# Side-chain replacements in a nanobody designed against a DUF3024 protein

The target was a DUF3024 domain-containing protein from a Caldilineaceae bacterium.

Target sequence: MQNIDIPLPTTLDNKTIETFIDAAIAQCGLGVTLRDTLKKYPGSIHWHLKLGRKPGILEVTLWPEQHRAWFSVQSGRRAPWIADDISRLDELIRLRLWVD

Starting nanobody (the binder), numbered sequentially along the chain: QVKLEESGGGLVQAGGSLRLSCAASGRTSSILISGWFRQTPGKERELVAAITWRETFTHYADSVKGRFTISRDNAKSTVYLQMNSLKPEDTAVYYCAAQLRSTSRTYWGPGTQVTVSS

A model of the two together, with the target as the first chain:
């Protein structure tokens, strides 16, 4: 398992970034099966994402306190679709952050 | 880490067309998003069009929709802007820009002048 960072601009507020992540997820057609705060990362937003009924879970975390966001996949929850959708989400999130 | 260089600018009459090219060199496999910005004296740079490098997601400013088309050639590490139905208000210095996957830093080309005469 390895985290893949999502670089964040310093000029956008955290609610705007959260909104852009939610929108990119919806545009990719991924289902959100969990949206919660992780105790290890106070104030965080943590998504579990699925592609239909296929195996695998893609995680996204936004941690405003440290101005960080990243993709992650737990060991044993990998699947072939995840790499493609990381790429799609990475591009869509970046596009929204760049043009707005 | 990446160097951008525009070409294709120049003088054109209103209603005409130009095609801009932006060649990237260096760590080009890391590019996630590219685009074109333009700037007139006394104004801030404005985004004209953007394109992503793996999936073909695009964005256009309202003022250029239907007239300009952004495209890419990944094998040549090059992004293009096809500008049709040019208007005098399209006159500006056009800058190629890119961001890499690893950072939110924007890399810029030196810019190319586009002048549209009435």

All structures and outcomes reported here were computational predictions, not experimental results.

## 1. Ser104 to Asn

Replacing Ser104 with Asn in CDR3 left the predicted stability of the complex essentially unchanged. The serine had rested against target Pro7, whereas the asparagine hydrogen-bonded to the backbone of target Leu8. This exchange brought no evident gain, and the starting design remained the template, the best design so far.

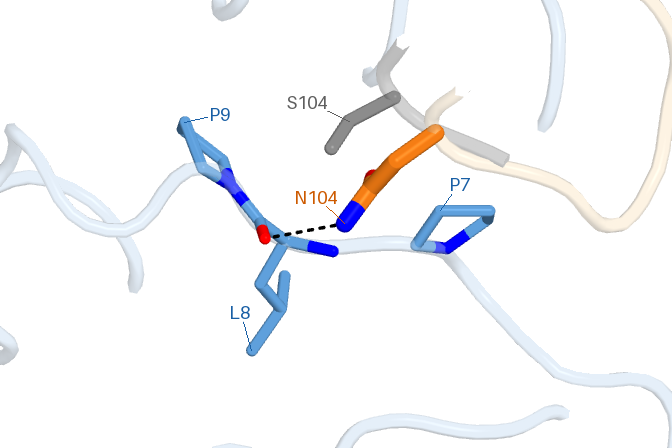
Ser104 to Asn beside target Pro7, Leu8 and Pro9, with the old side chain gray, the new one orange and target residues blue. In every panel, a dashed line is a polar contact in that particular model; the text goes by what most predictions agree on, which may be fewer bonds.

## 2. Thr52 to Gln

Thr52 to Gln, in CDR2, was predicted to reduce affinity sharply and was discarded. The threonine had both hydrogen-bonded to and lain against target Glu91, but the variant could not be placed reliably on the target. Although glutamine can also donate hydrogen bonds, it may have been too long for this position.

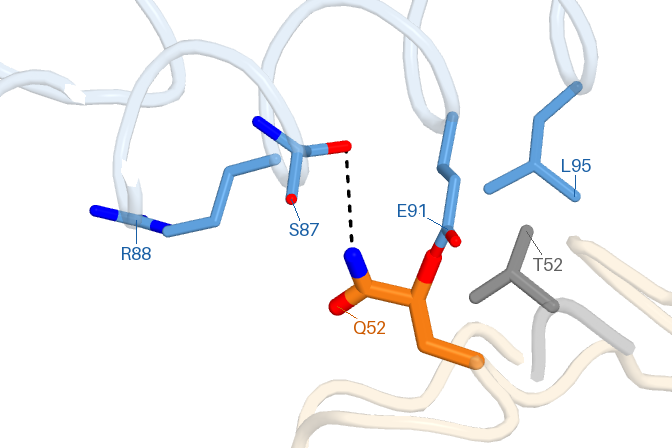
Thr52 to Gln with target Ser87, Arg88, Glu91 and Leu95.

## 3. Gly35 to Gln, Gln99 to Tyr and Arg101 to Lys

Following Gly35 to Gln in CDR1, with Gln99 to Tyr and Arg101 to Lys in CDR3, predicted binding was far worse than for the template, which was kept. Gly35 had grazed target Trp98, Gln99 had contacted Trp98 and hydrogen-bonded to target Arg94, and the Arg101 backbone had also bonded to Arg94. No dependable binding arrangement emerged. Crowding around Trp98 was plausible, but no single replacement could be blamed.

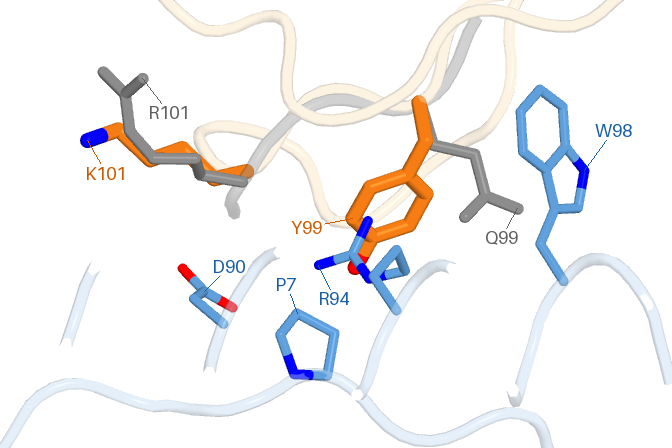
Gln99 to Tyr and Arg101 to Lys, overlaid on the template's pose, with target Pro7, Asp90, Arg94 and Trp98.

## 4. Thr58 to Arg

With Thr58 to Arg in CDR2, modelled engagement of the target stayed about the same. The threonine had only brushed target Leu95, and the arginine made no lasting contact, suggesting that this side chain contributed little. The template was unchanged.

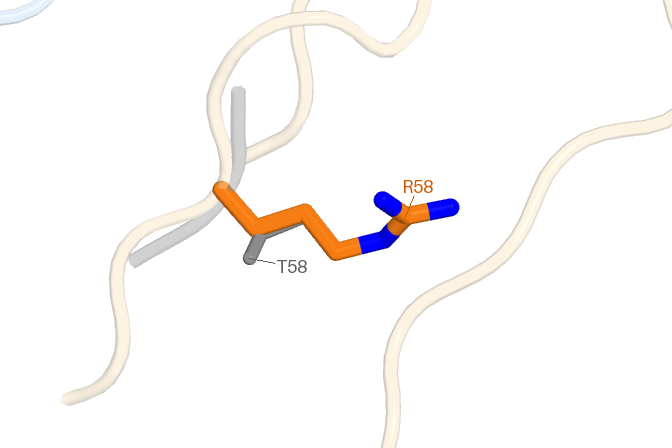
Thr58 to Arg, with no target residue close enough to be drawn.

## 5. Ile33 to Lys, Ser34 to Thr and Leu100 to Ala

The complex bearing Ile33 to Lys and Ser34 to Thr in CDR1, plus Leu100 to Ala in CDR3, was predicted to be much looser than the template's, and the set was dropped. Ile33 had nestled against target Arg94, Leu95 and Trp98. Lysine hydrogen-bonded to the backbones of target Arg94 and Leu97 but lost Leu95, and brought a charge into a largely nonpolar patch. Binder position 34 stayed marginal to Trp98, while position 100 lost its backbone bond to Arg94. The individual effects could not be separated here.

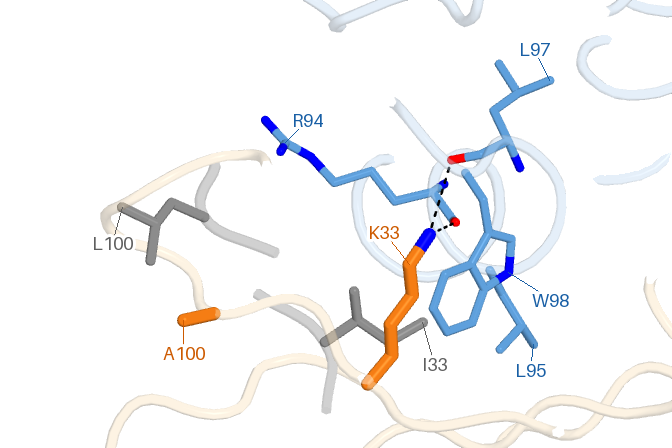
Ile33 to Lys and Leu100 to Ala with target Arg94, Leu95, Leu97 and Trp98.

## 6. Arg54 to Ser, Gln99 to Arg and Arg105 to Asp

With Arg54 to Ser in CDR2, and Gln99 to Arg and Arg105 to Asp in CDR3, the binder was expected to underperform the template, which was retained. Ser54 gave up the arginine's contacts with target Ser87, although it kept the backbone bond to target Glu91 and added another hydrogen bond there. Arg99 stayed against target Trp98 but lost the hydrogen bond to Arg94, an unsuitable partner for another positive side chain. Position 105 made no persistent contact in either form. Binder Trp53 and Glu55 also lost backbone bonds to Glu91, so several causes were possible.

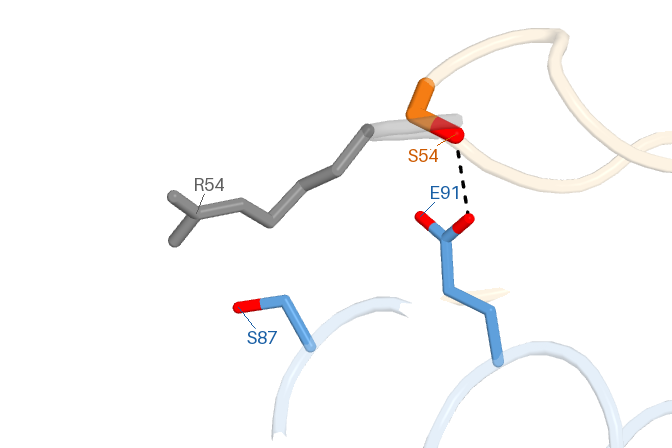
Arg54 to Ser with target Ser87 and Glu91.

## 7. Thr52 to Lys

Thr52 to Lys, in CDR2, strongly destabilized the modelled complex and was rejected. Lysine might in principle have paired with target Glu91, the threonine's hydrogen-bond partner, yet no credible pose was obtained. Together with round 2, this suggested that a short side chain mattered more here than complementary charge.

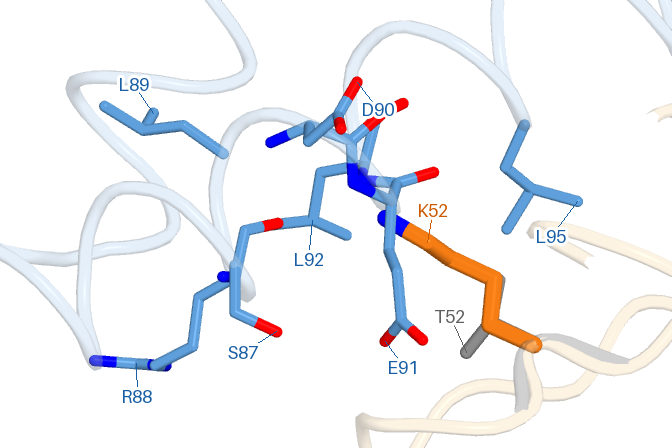
Thr52 to Lys, overlaid on the template's pose, with target Ser87 through Leu92 and Leu95.

## 8. Phe57 to Leu, Ser104 to Lys and Thr106 to Ser

Phe57 to Leu in CDR2, combined with Ser104 to Lys and Thr106 to Ser in CDR3, lowered predicted affinity and was not adopted. The phenylalanine had covered target Glu91 and Leu92, whereas leucine reached only Leu92. Lys104 merely skimmed target Pro7, Leu8 and Thr10, and position 106 remained peripheral to Trp98. Binder Arg101 also lost its backbone bond to target Arg94. Thinner packing in both loops may have contributed.

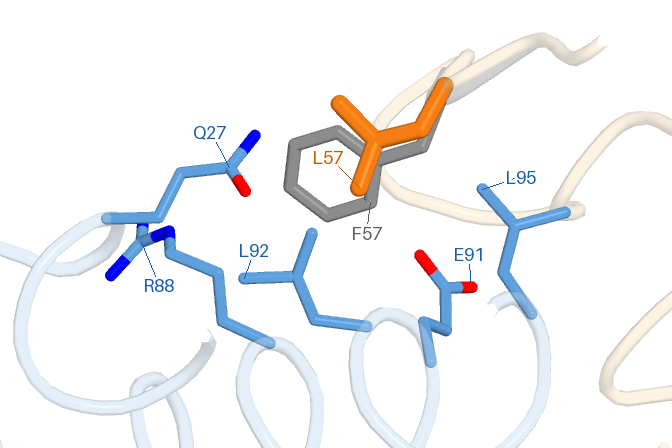
Phe57 to Leu with target Gln27, Arg88, Glu91, Leu92 and Leu95.

## 9. Thr56 to Ser

Following Thr56 to Ser in CDR2, the target was predicted to be bound better, and this variant became the template. The threonine had made no regular contact, and the serine only grazed target Glu91. Nearby, binder Arg54 gained a salt bridge to target Asp84, while binder Trp53 lost its backbone bond to Glu91. Removing a methyl group may have let the loop settle differently, as direct contacts did not explain the gain.

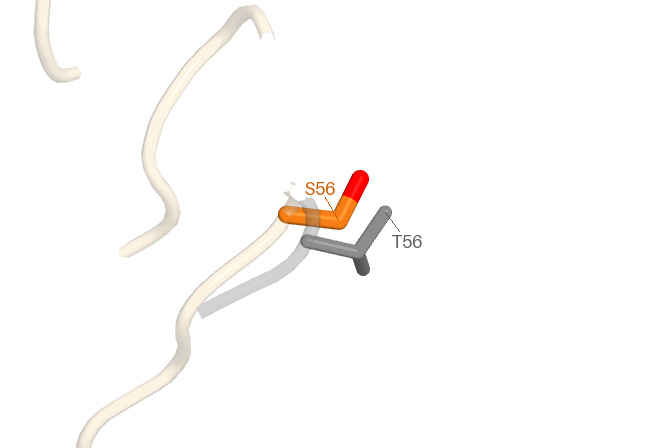
Thr56 to Ser, with no target residue near enough to be shown.

## 10. Ile33 to Lys

With Ile33 to Lys alone in CDR1, predicted engagement waned markedly, and the Ser56 template was kept. Lysine preserved the isoleucine's contacts with target Arg94, Leu95 and Trp98 and added hydrogen bonds to the Arg94 and Leu97 backbones, while binder Arg54 lost its salt bridge to target Asp84. The new bonds probably did not repay the cost of burying a charge. This replacement might therefore also have accounted for much of the decline in round 5.

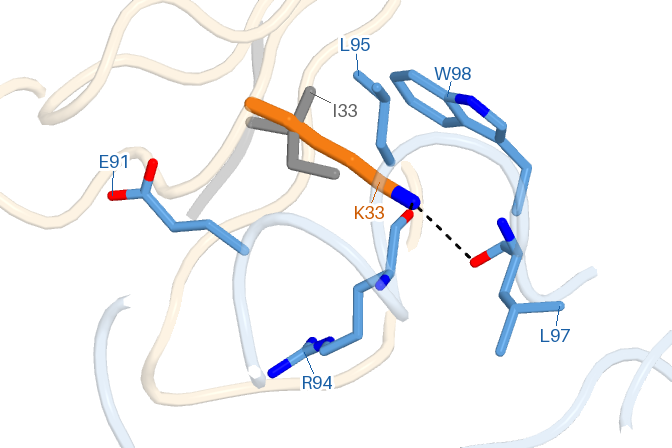
Ile33 to Lys with target Glu91, Arg94, Leu95, Leu97 and Trp98.

## 11. Glu55 to Ala

The complex bearing Glu55 to Ala in CDR2 was computed to be looser, so glutamate was retained. In the template it formed a salt bridge with target Arg88 and lay against Arg88 and Glu91. Alanine still touched Arg88 and kept the backbone bond to Glu91, but could not form the ion pair, and binder Phe57 slipped off Glu91. Both the charge and the reach of glutamate appeared useful.

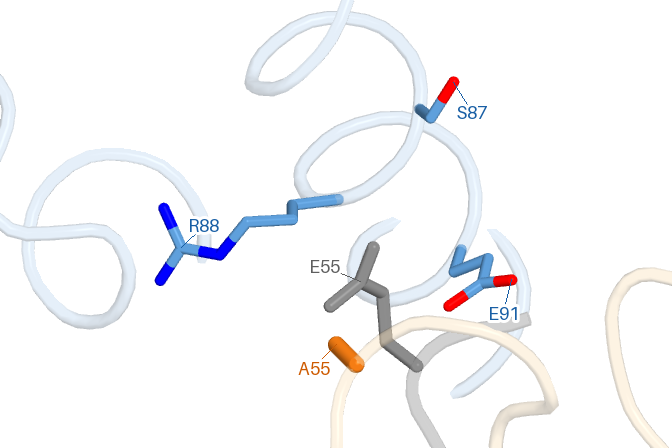
Glu55 to Ala with target Ser87, Arg88 and Glu91.

## 12. Arg54 to Asn, Phe57 to Leu and Thr103 to Arg

Carrying Arg54 to Asn and Phe57 to Leu in CDR2, with Thr103 to Arg in CDR3, the binder was expected to fall far short of the template, and the set was discarded. Asn54 lost target Asp84 and Ser87, keeping only the backbone bond to Glu91. Leu57 no longer reached target Arg88, whose salt bridge with binder Glu55 also disappeared. Position 103 kept its backbone bond to target Arg94. The visible losses clustered in CDR2 but could not be assigned to one replacement.

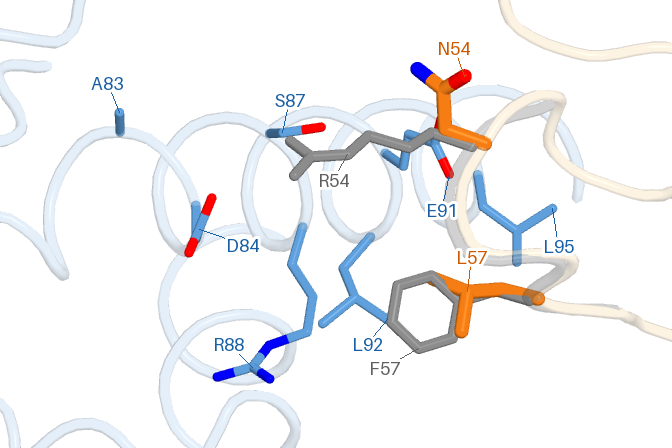
Phe57 to Leu and Arg54 to Asn with target residues including Asp84, Ser87, Arg88, Glu91 and Leu92.

## 13. Glu55 to Gly, Gln99 to Arg and Ser104 to Leu

Glu55 to Gly in CDR2, with Gln99 to Arg and Ser104 to Leu in CDR3, greatly destabilized the predicted complex and was not carried forward. Glycine abolished the salt bridge to target Arg88, Arg99 placed a positive charge near target Arg94, and binder Thr52 lost its hydrogen bond to Glu91. Leu104 traded the serine's bond to the target Leu8 backbone for broader contact with Pro7, Leu8 and Pro9. The electrostatic changes plausibly outweighed any benefit from that packing.

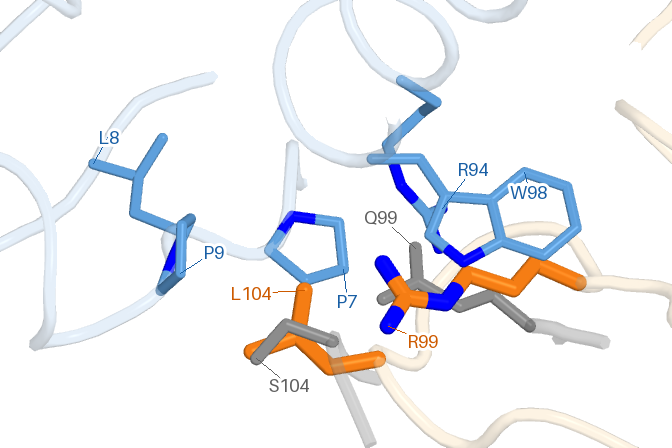
Ser104 to Leu and Gln99 to Arg with target Pro7, Leu8, Pro9, Arg94 and Trp98.

## 14. Leu32 to Ile, Thr52 to Ser and Arg54 to Lys

Leu32 to Ile in CDR1, with Thr52 to Ser and Arg54 to Lys in CDR2, was roughly neutral for predicted affinity, and the template stood. Ile32 added target Asp90 to the existing Glu91 and Arg94 contacts. Ser52 lost target Leu95 but preserved the hydrogen bond to Glu91, consistent with a preference for a small hydroxyl side chain. Lys54 relinquished target Asp84 and Ser87, suggesting that those contacts were dispensable or were offset elsewhere.

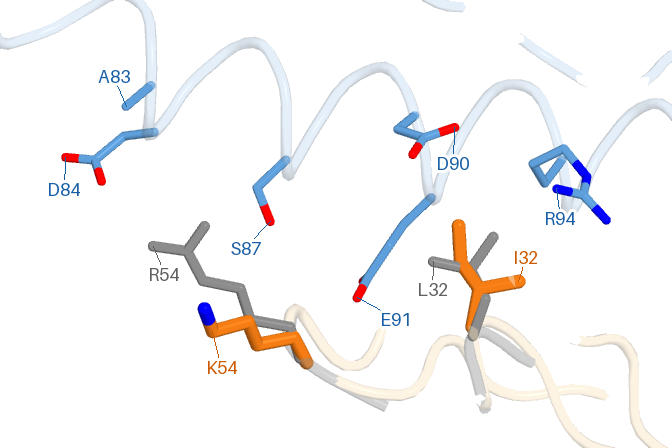
Leu32 to Ile and Arg54 to Lys with target residues including Asp84, Ser87, Asp90, Glu91 and Arg94.

## 15. Leu32 to Phe

Following Leu32 to Phe in CDR1, the target was predicted to be bound about as well as by the template, which was retained. The ring added target Asp90 to the leucine's contacts with Glu91 and Arg94. Binder Arg101 gained a salt bridge to Asp90, while binder Arg54 and Glu55 lost theirs. The position seemed to tolerate nonpolar side chains of differing shape.

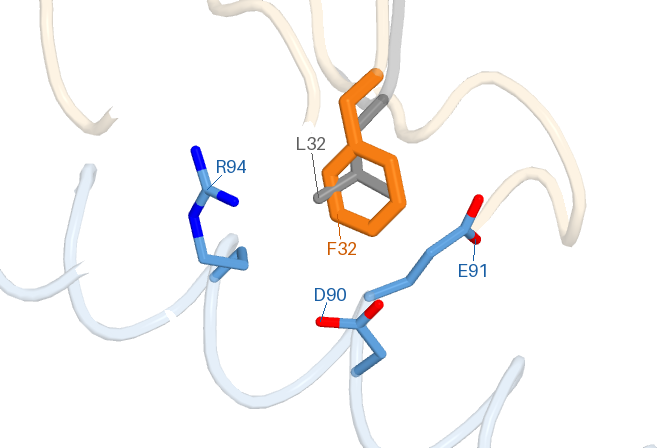
Leu32 to Phe with target Asp90, Glu91 and Arg94.

## 16. Phe57 to Tyr

With Phe57 to Tyr in CDR2, modelled engagement persisted essentially unchanged, as did the template. Both rings lay across target Arg88, Glu91 and Leu92, and the added hydroxyl found no hydrogen-bond partner on the target.

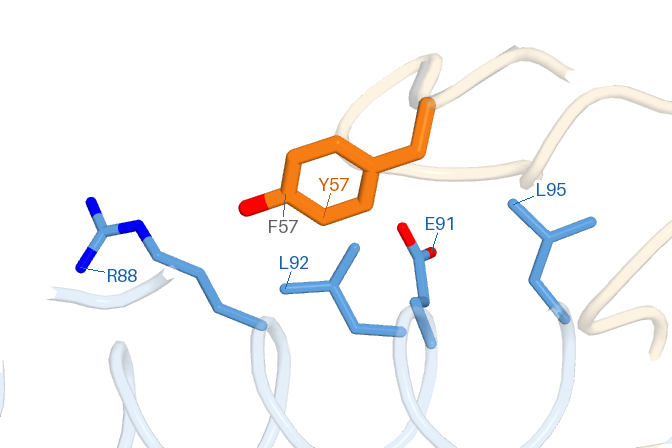
Phe57 to Tyr with target Arg88, Glu91, Leu92 and Leu95.

## 17. Phe57 to Val

The complex bearing Phe57 to Val in CDR2 was predicted to be looser, and phenylalanine was kept. Valine touched target Leu92 and Leu95 but no longer spanned Arg88 and Glu91, and binder Arg101 and Thr106 lost hydrogen bonds to the target. Alongside the tyrosine and leucine variants, this suggested that a broad aromatic face suited this stretch of helix better than a smaller aliphatic group.

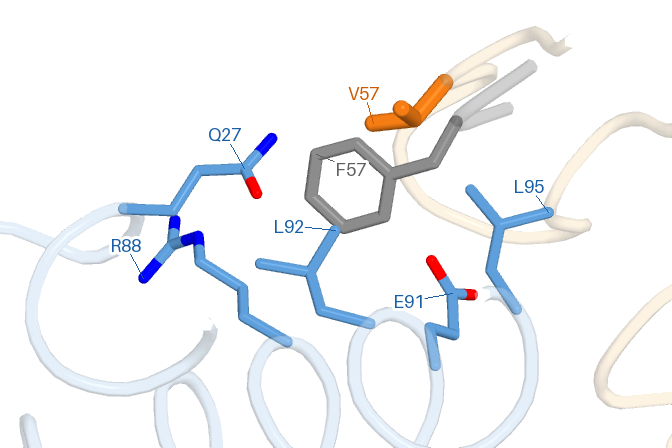
Phe57 to Val with target Gln27, Arg88, Glu91, Leu92 and Leu95.

## 18. Ser30 to Asp, Arg54 to Phe and Ser104 to Leu

With Ser30 to Asp in CDR1, Arg54 to Phe in CDR2 and Ser104 to Leu in CDR3, the binder was expected to outbind the template, and all three were adopted. Position 30 made no sustained contact before or after. Phe54 gave up target Asp84 and Ser87 but kept the backbone bond to Glu91, and binder Trp53 regained its own. Leu104 lost the serine's hydrogen bond but lay against target Pro7, Leu8, Pro9 and Arg94, while binder Leu47 and Gln99 gained interactions with Trp98. Broader nonpolar packing may have helped, although Leu104 was never tested alone and had not rescued round 13.

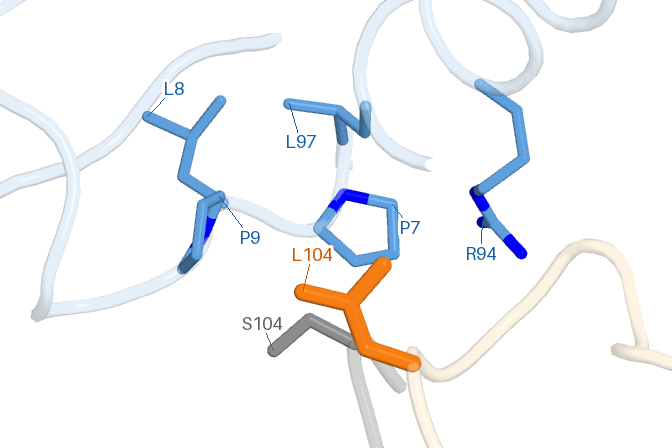
Ser104 to Leu with target Pro7, Leu8, Pro9, Arg94 and Leu97.

## Final design and target preferences

The round 18 design was the best overall, carrying Ser30 to Asp, Arg54 to Phe, Thr56 to Ser and Ser104 to Leu. It was predicted to bind far better than the starting nanobody, with a confidently modelled interface.

Final sequence: QVKLEESGGGLVQAGGSLRLSCAASGRTSDILISGWFRQTPGKERELVAAITWFESFTHYADSVKGRFTISRDNAKSTVYLQMNSLKPEDTAVYYCAAQLRSTLRTYWGPGTQVTVSS

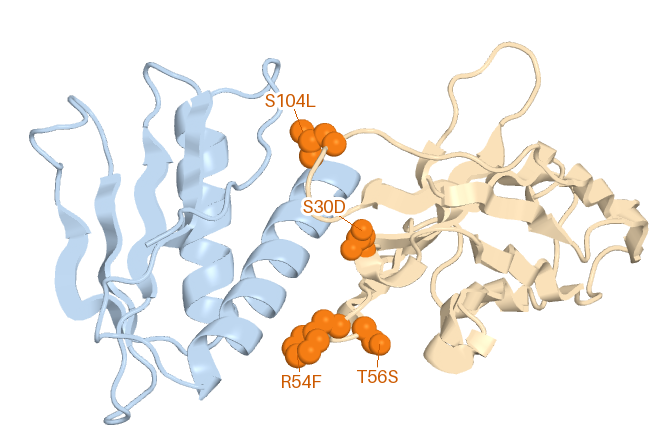
The final complex, with the target pale blue, the binder pale orange and side chains that differ from the start as orange spheres.

The predictions favored a binder anchored on the target's helical Glu91, Arg94, Leu95 and Trp98. Around Trp98, they favored uncharged partners: binder Ile33, framework Phe37 and Leu47, Ala50 and Gln99. At Glu91, they favored a small hydroxyl side chain at binder position 52, supported by backbone bonds from positions 53 to 55, with serine preferred to threonine at 56. Target Arg88 and Leu92 were best served by binder Glu55 and an aromatic ring at 57. Target Arg94 was held by the CDR3 backbone and Gln99, and leucine at binder position 104 plausibly suited the nonpolar Pro7 to Pro9 loop. Binder positions 32, 54 and 58 appeared more permissive.

The predictions disfavored long side chains at binder position 52, lysine at 33, and trimming Glu55 or Phe57. Arginine at 99 was also suspect, although it was tested only in combination. Extra hydrogen bonds alone did not ensure tighter predicted binding, particularly when they brought a charge into the nonpolar patch around target Trp98.